The target is a DUF1364 domain-containing protein.

Target sequence: MSAPKMTKARKLAKGQPCMIRIPGICNGNPETTVLAHYRLAGYSGTGMKPPDEMGAWACSACHDVVDGRVRPKYSWISGGDGSLLSSDRFSSGAIKLMHAEGVMRTQQAIREMGR

Starting minibinder: EPYKAKYDKKTKKLTVTDKDGEPVLVKQLDNATVEQDGDTVTVKSKGKFMETIAVYDGKMVTITHTAKDGDVRTLIFEVAQ

Predicted structure:
Amino acid sequence: MSAPKMTKARKLAKGQPCMIRIPGICNGNPETTVLAHYRLAGYSGTGMKPPDEMGAWACSACHDVVDGRVRPKYSWISGGDGSLLSSDRFSSGAIKLMHAEGVMRTQQAIREMGR
Amino acid sequence: EPYKAKYDKKTKKLTVTDKDGEPVLVKQLDNATVEQDGDTVTVKSKGKFMETIAVYDGKMVTITHTAKDGDVRTLIFEVAQ
């Protein structure tokens, strides 16, 4: 039982706009959009997936950031001139807020579709 | 011109280089166009649901995401020397 279940909500996400929109990170490619579940402490049990109602439509780039696989940073290739190297631009709280706003936008959009 | 911008349609990669040819910005963008007006490089990427406009003046980068639903996100940062 290792593969996630493909619910109606998860299938719906493909082709939809990204709702998280991390500045400078978001790629805006609807072909990559998935349902990125927001984990609210105390709301879901340890080890349990949050319900689909806690999901945001997220492009692949935003999804990697909100899942914690990638820190949100900007990479500048150094040519020996001291150019800006990658660093975190957003606190974890700011990322969580963008994810949560994404959930609100996603769930409102789903309601407007009559789903 | 102190900065040059190149967009490769096959790889969807934008590269901005300084006067010495060193890359100072590399980014994946869909359907981007690049315009240069004097010392300012403007990159537009238009997707189905979001437009991205990035302006690079050799010191500051301004990135604006404008979503079709009216949400606007802006990030401004300085490129370190």

Nothing here was measured; every structure and outcome is a computed prediction.

Is the binder's Lys27Arg variant likely to gain or lose affinity? Likely neither; predicted affinity holds. Both long, basic side chains hydrogen-bond from strand 3 to the backbone of target Gly24, although the pose shifts. The starting design remains the parent, the best so far, on which the next step builds.

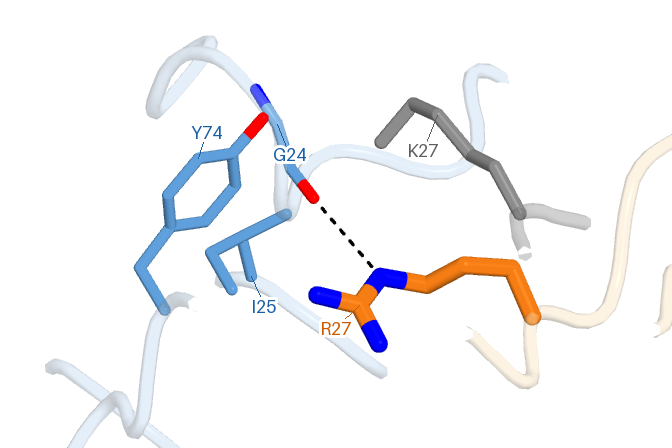
Lys27Arg, with the old side chain gray, the new one orange, and target Gly24, Ile25 and Tyr74 blue. Throughout, dashed lines are the polar contacts of just the one model drawn; the description keeps to bonds found in a majority of the models.

How does predicted binding shift, if at all, with Pro23Leu/Asp69Asn? It shifts far downward, with no reliable placement of the binder. Both positions lie in binder loops. Pro23 has no steady contact, whereas Asp69 forms a salt bridge with target Arg21. Losing that charge is a plausible cause, though removing proline could also loosen its loop.

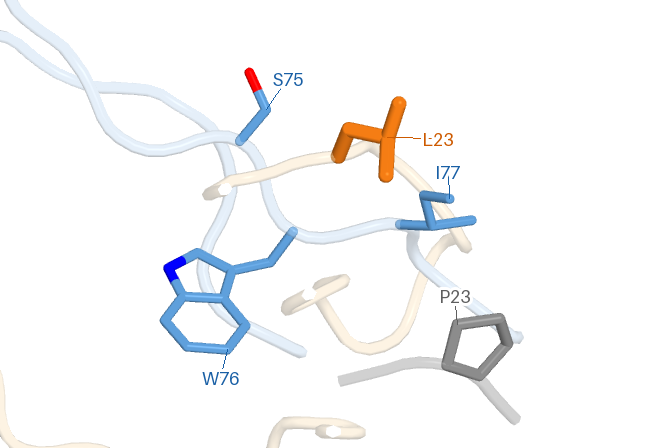
Pro23Leu laid onto the parent's pose, with target Ser75, Trp76 and Ile77.

Does Lys27Ile/Phe77Asp help or harm binding? It is predicted to help, and becomes the parent. Ile27 gives up the hydrogen bond to target Gly24 and grazes target Trp76, while Asp77, on strand 8, lies against target Arg89 as phenylalanine did. The pose shifts, bringing binder Ile63 against Trp76. An acid may suit the nearby arginine, but neither substitution is tested alone.

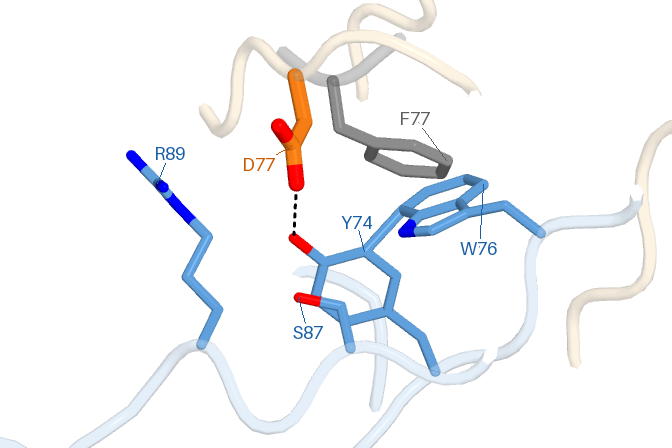
Phe77Asp with target Tyr74, Trp76, Ser87 and Arg89.

For binding, is Asp18Phe/Met50Ser an upgrade or a downgrade? A large predicted downgrade, leaving the pose uncertain. The binder's loop residue Asp18 has no steady contact, but Met50, on strand 6, rests against target Cys26. Serine may be too short and polar to replace it, and the added phenylalanine may carry its own cost.

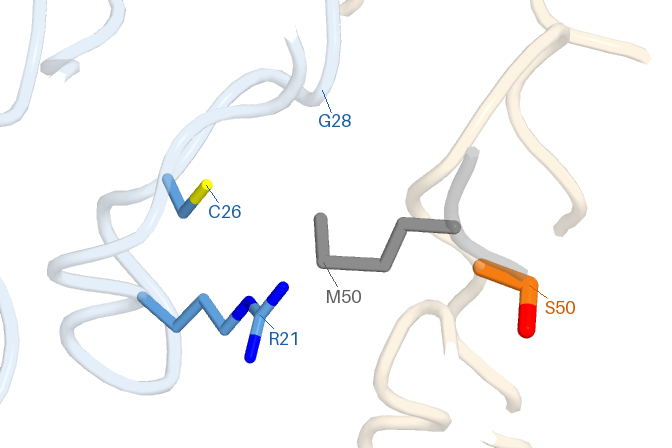
Met50Ser laid onto the parent's pose, with target Arg21, Cys26 and Gly28.

Is Asp77Leu/Val79Ser likely to raise or lower affinity? It is predicted to raise it greatly, and both substitutions carry forward. Asp77 leaned on target Arg89 and loop residue Val79 on target Trp76, yet neither replacement makes a steady contact. The binder resettles: its Leu25, Val61 and Ile63 leave Trp76, Leu25 and Ile27 meet target Gly24, and Leu25 also reaches target Tyr74. The benefit may come from this new seating.

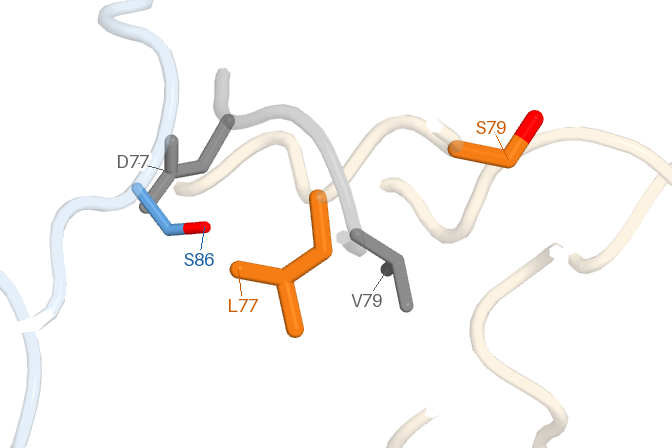
Asp77Leu/Val79Ser with target Ser86, the old binder laid onto the new pose.

Which way, if any, does Arg73Leu/Ile76Phe move binding? Sharply downward in the prediction, and no dependable pose emerges. On binder strand 8, Ile76 has no steady contact, but Arg73 hydrogen-bonds to the backbone of target Ile20 and Arg21, lies against Arg21 and Pro23, and forms a salt bridge with Glu101. Leucine cannot supply those polar interactions, which probably outweighs any relief of repulsion from target Arg105.

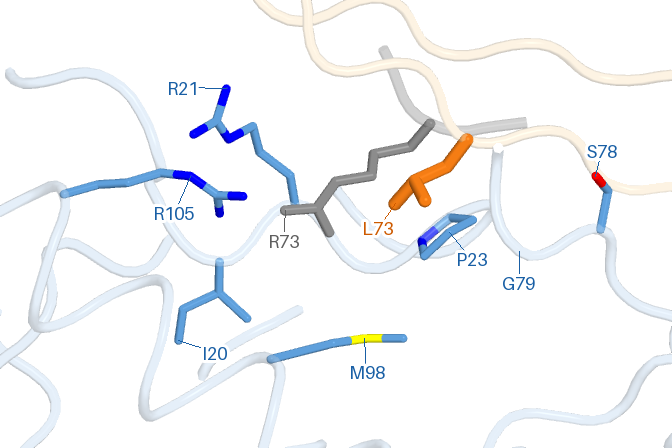
Arg73Leu with target Ile20, Arg21, Pro23, Met98 and Arg105.

Plainly, does Asp71His help or harm? It harms predicted binding badly, and the binder cannot be placed with confidence. Asp71, on strand 8, sits against target Arg21 and Arg105 and forms salt bridges with both. Histidine is bulkier and lacks the negative charge, so this lone substitution suggests that the arginine pair favors an acid.

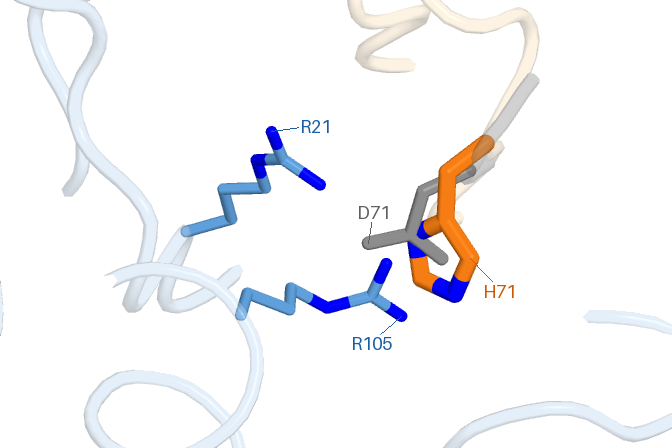
Asp71His laid onto the parent's pose, with target Arg21 and Arg105.

Is Phe49Tyr/His65Ser an upgrade or a downgrade? A large downgrade in modelled binding, with a shifted pose. The binder's loop residue Phe49 covers target Gln16, Pro17 and Pro30; tyrosine keeps only the prolines. His65, on strand 7, contacts target Pro23 and Cys26 and hydrogen-bonds to the Gly24 backbone, all of which serine loses. That looks like the greater loss, though the effects are not separated.

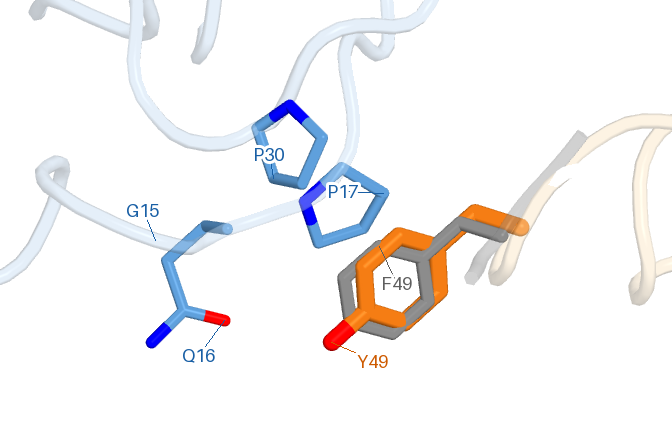
Phe49Tyr with target Gly15, Gln16, Pro17 and Pro30.

Should Arg73Ile/Thr74Leu gain or lose affinity? It is expected to lose a great deal, and its pose is unresolved. Binder Thr74, on strand 8, only brushes target Pro23. The likelier cause is that another hydrophobic residue at position 73 cannot replace arginine's backbone hydrogen bonds or its salt bridge with target Glu101.

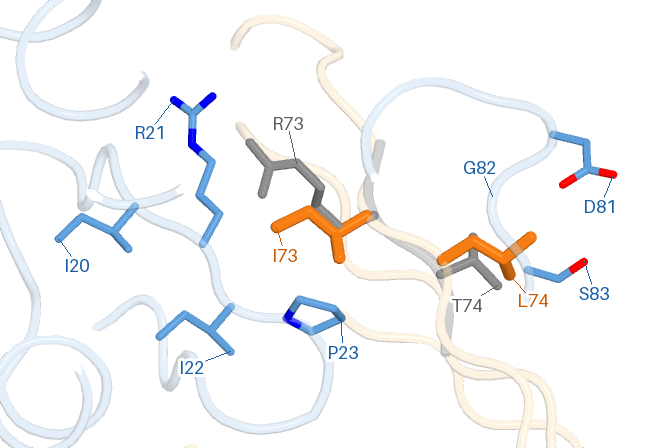
Arg73Ile/Thr74Leu laid onto the parent's pose, with target Ile20, Arg21, Ile22 and Pro23.

How does binding respond, if at all, to Phe49Asn/Thr74Glu? It is predicted to fall steeply, without a trustworthy pose. Aromatic rings stack well against proline, and a small, polar asparagine probably cannot cover target Pro17 and Pro30 as Phe49 does. The new charge at binder position 74, near target Pro23, may also contribute.

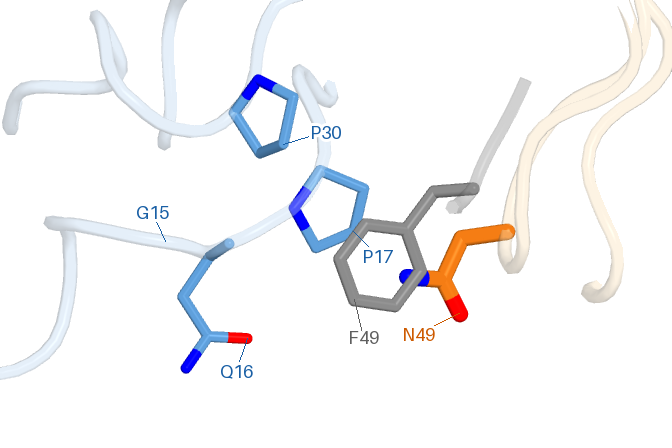
Phe49Asn with target Gly15, Gln16, Pro17 and Pro30.

Is binding helped or harmed by Ile27Tyr/Arg73Ser? Severely harmed, by prediction. In a shifted pose, Tyr27 keeps target Gly24, adds Ile25 and Trp76, and hydrogen-bonds to the Cys26 backbone. Ser73, however, merely skims target Arg21 and Pro23, and binder Leu25 loses target Gly24 and Tyr74. Tyrosine's extra contacts apparently cannot make up for these losses.

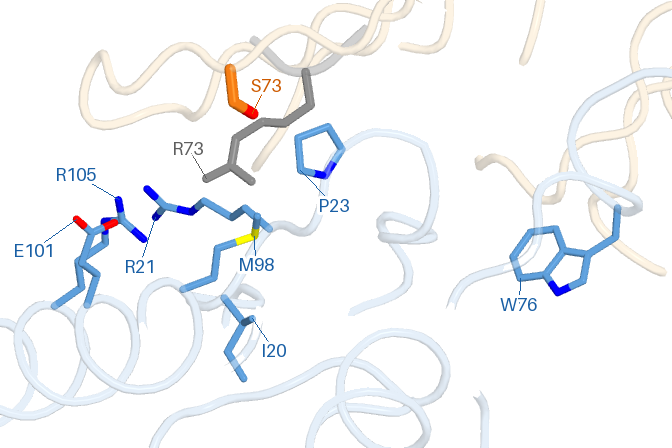
Arg73Ser with target Ile20, Arg21, Pro23, Glu101 and Arg105.

Does Gln28Arg/Leu77His count as an upgrade or a downgrade? A downgrade in predicted binding. Binder position 28, on strand 3, grazes target Asn27 before and after, while His77 picks up a faint contact with target Arg89. The pose moves, but these contacts do not explain the decline.

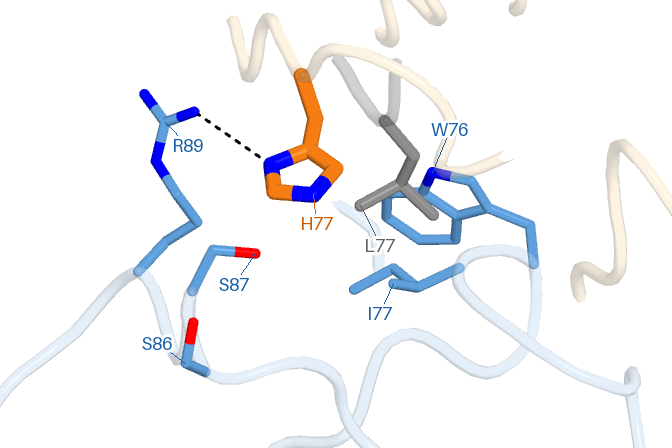
Leu77His with target Trp76, Ile77, Ser86, Ser87 and Arg89.

Is affinity likely to rise or fall with Leu77Phe? It is computed to fall a long way. Where leucine has no steady contact, the restored phenylalanine presses against target Trp76 and Ile77. The pose shifts, and binder Ala67 and Arg73 lose their packing against target Arg21. The ring may draw the binder away from more valuable contacts.

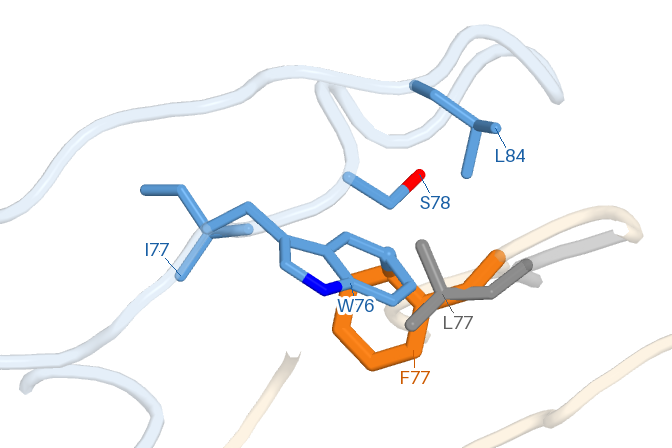
Leu77Phe with target Trp76, Ile77, Ser78 and Leu84, the old binder laid onto the new pose.

What shift in binding, if any, comes with Phe49Thr/Thr74Ser? A large predicted drop. Thr49 keeps target Pro17 and Pro30 and hydrogen-bonds to the Gly28 backbone, but loses Gln16. Ser74 brushes target Pro23 as threonine did. Binder Arg73 no longer lies against target Arg21 in the altered pose, so Phe49 may help seat the wider interface, though this step does not isolate it.

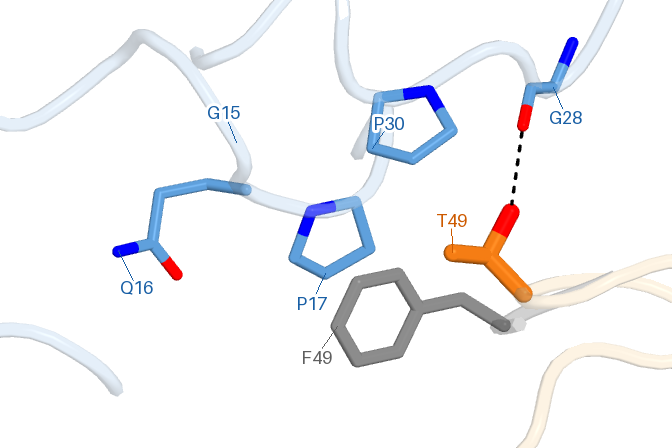
Phe49Thr with target Gln16, Pro17, Gly28 and Pro30.

Does Gly47Tyr help or harm binding? It helps in the prediction, and becomes the parent. Glycine, on strand 5, has no steady contact, whereas tyrosine lies across target Gly28, Asn29 and Pro30. Binder Ile27 gains target Asn27, and binder Met50 trades target Cys26 for Arg21 and Gly28. The broad ring probably works by covering more of this target loop.

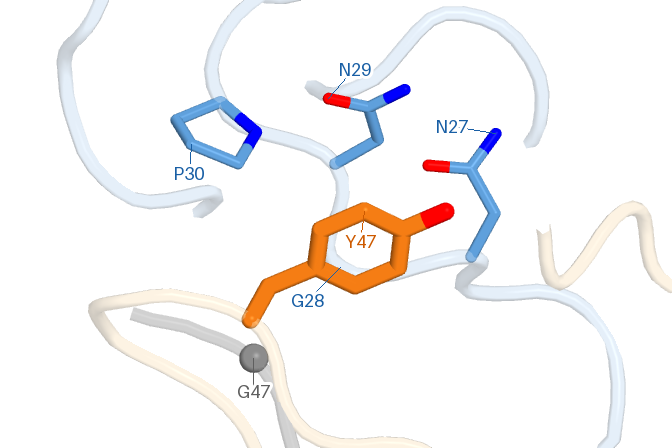
Gly47Tyr with target Asn27, Gly28, Asn29 and Pro30.

For binding, is Tyr3Ile an upgrade or a downgrade? Neither; it is a predicted sideways move, and the parent stays. The binder's loop residue Tyr3 has no steady contact. Isoleucine just reaches target Leu84, which binder Val24 now also meets, but these additions seem to matter little.

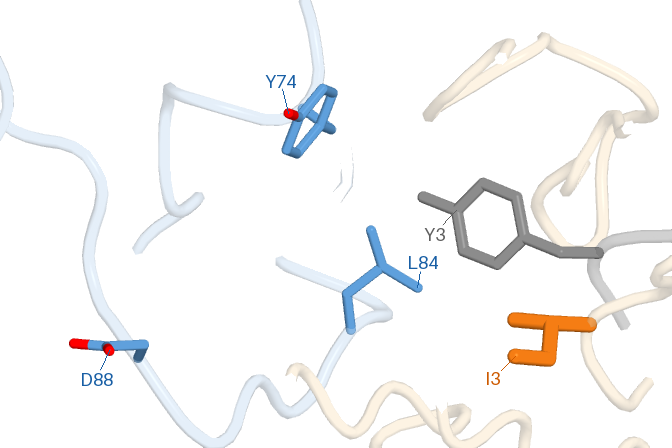
Tyr3Ile with target Tyr74, Leu84 and Asp88.

The best design overall carries Lys27Ile/Gly47Tyr/Phe77Leu/Val79Ser relative to the start. It ranks far above the starting design, and its interface is predicted with confidence.

Final sequence: EPYKAKYDKKTKKLTVTDKDGEPVLVIQLDNATVEQDGDTVTVKSKYKFMETIAVYDGKMVTITHTAKDGDVRTLILESAQ

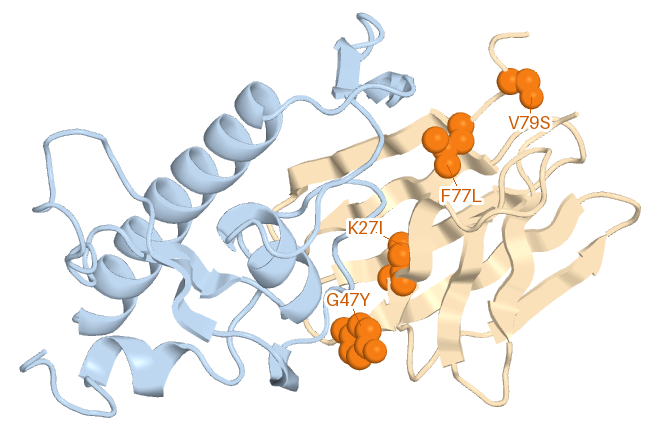
The final complex, with the target pale blue, the binder pale orange, and side chains that differ from the start as orange spheres.

The predictions favor a binder that grips the target loop from Gln16 to Pro30 and complements the neighboring charges. That means acids at binder positions 69 and 71 for target Arg21, with Asp71 also pairing with Arg105, and arginine at binder position 73 for target Glu101 and the backbone of Ile20 and Arg21. Of these three positions, only 71 is tested alone.

Along the same loop, they favor aromatic rings at binder positions 47 and 49, with tyrosine and phenylalanine both meeting target Pro30, and binder His65 hydrogen-bonding to the backbone of target Gly24. The binder's nonpolar Leu25, Ile27, Met50, Ala67 and Leu75 complete this surface. At its edge, binder Ile76 and Leu77 meet target Leu85 and Tyr74, respectively, in the final model, and leucine is preferred to phenylalanine at position 77.

The predictions disfavor variants that remove either acid, replace Arg73 or Phe49, or shrink Met50 or His65 to serine. New contacts with target Trp76 appear to be a poor trade when they come at the expense of the hold on target Arg21.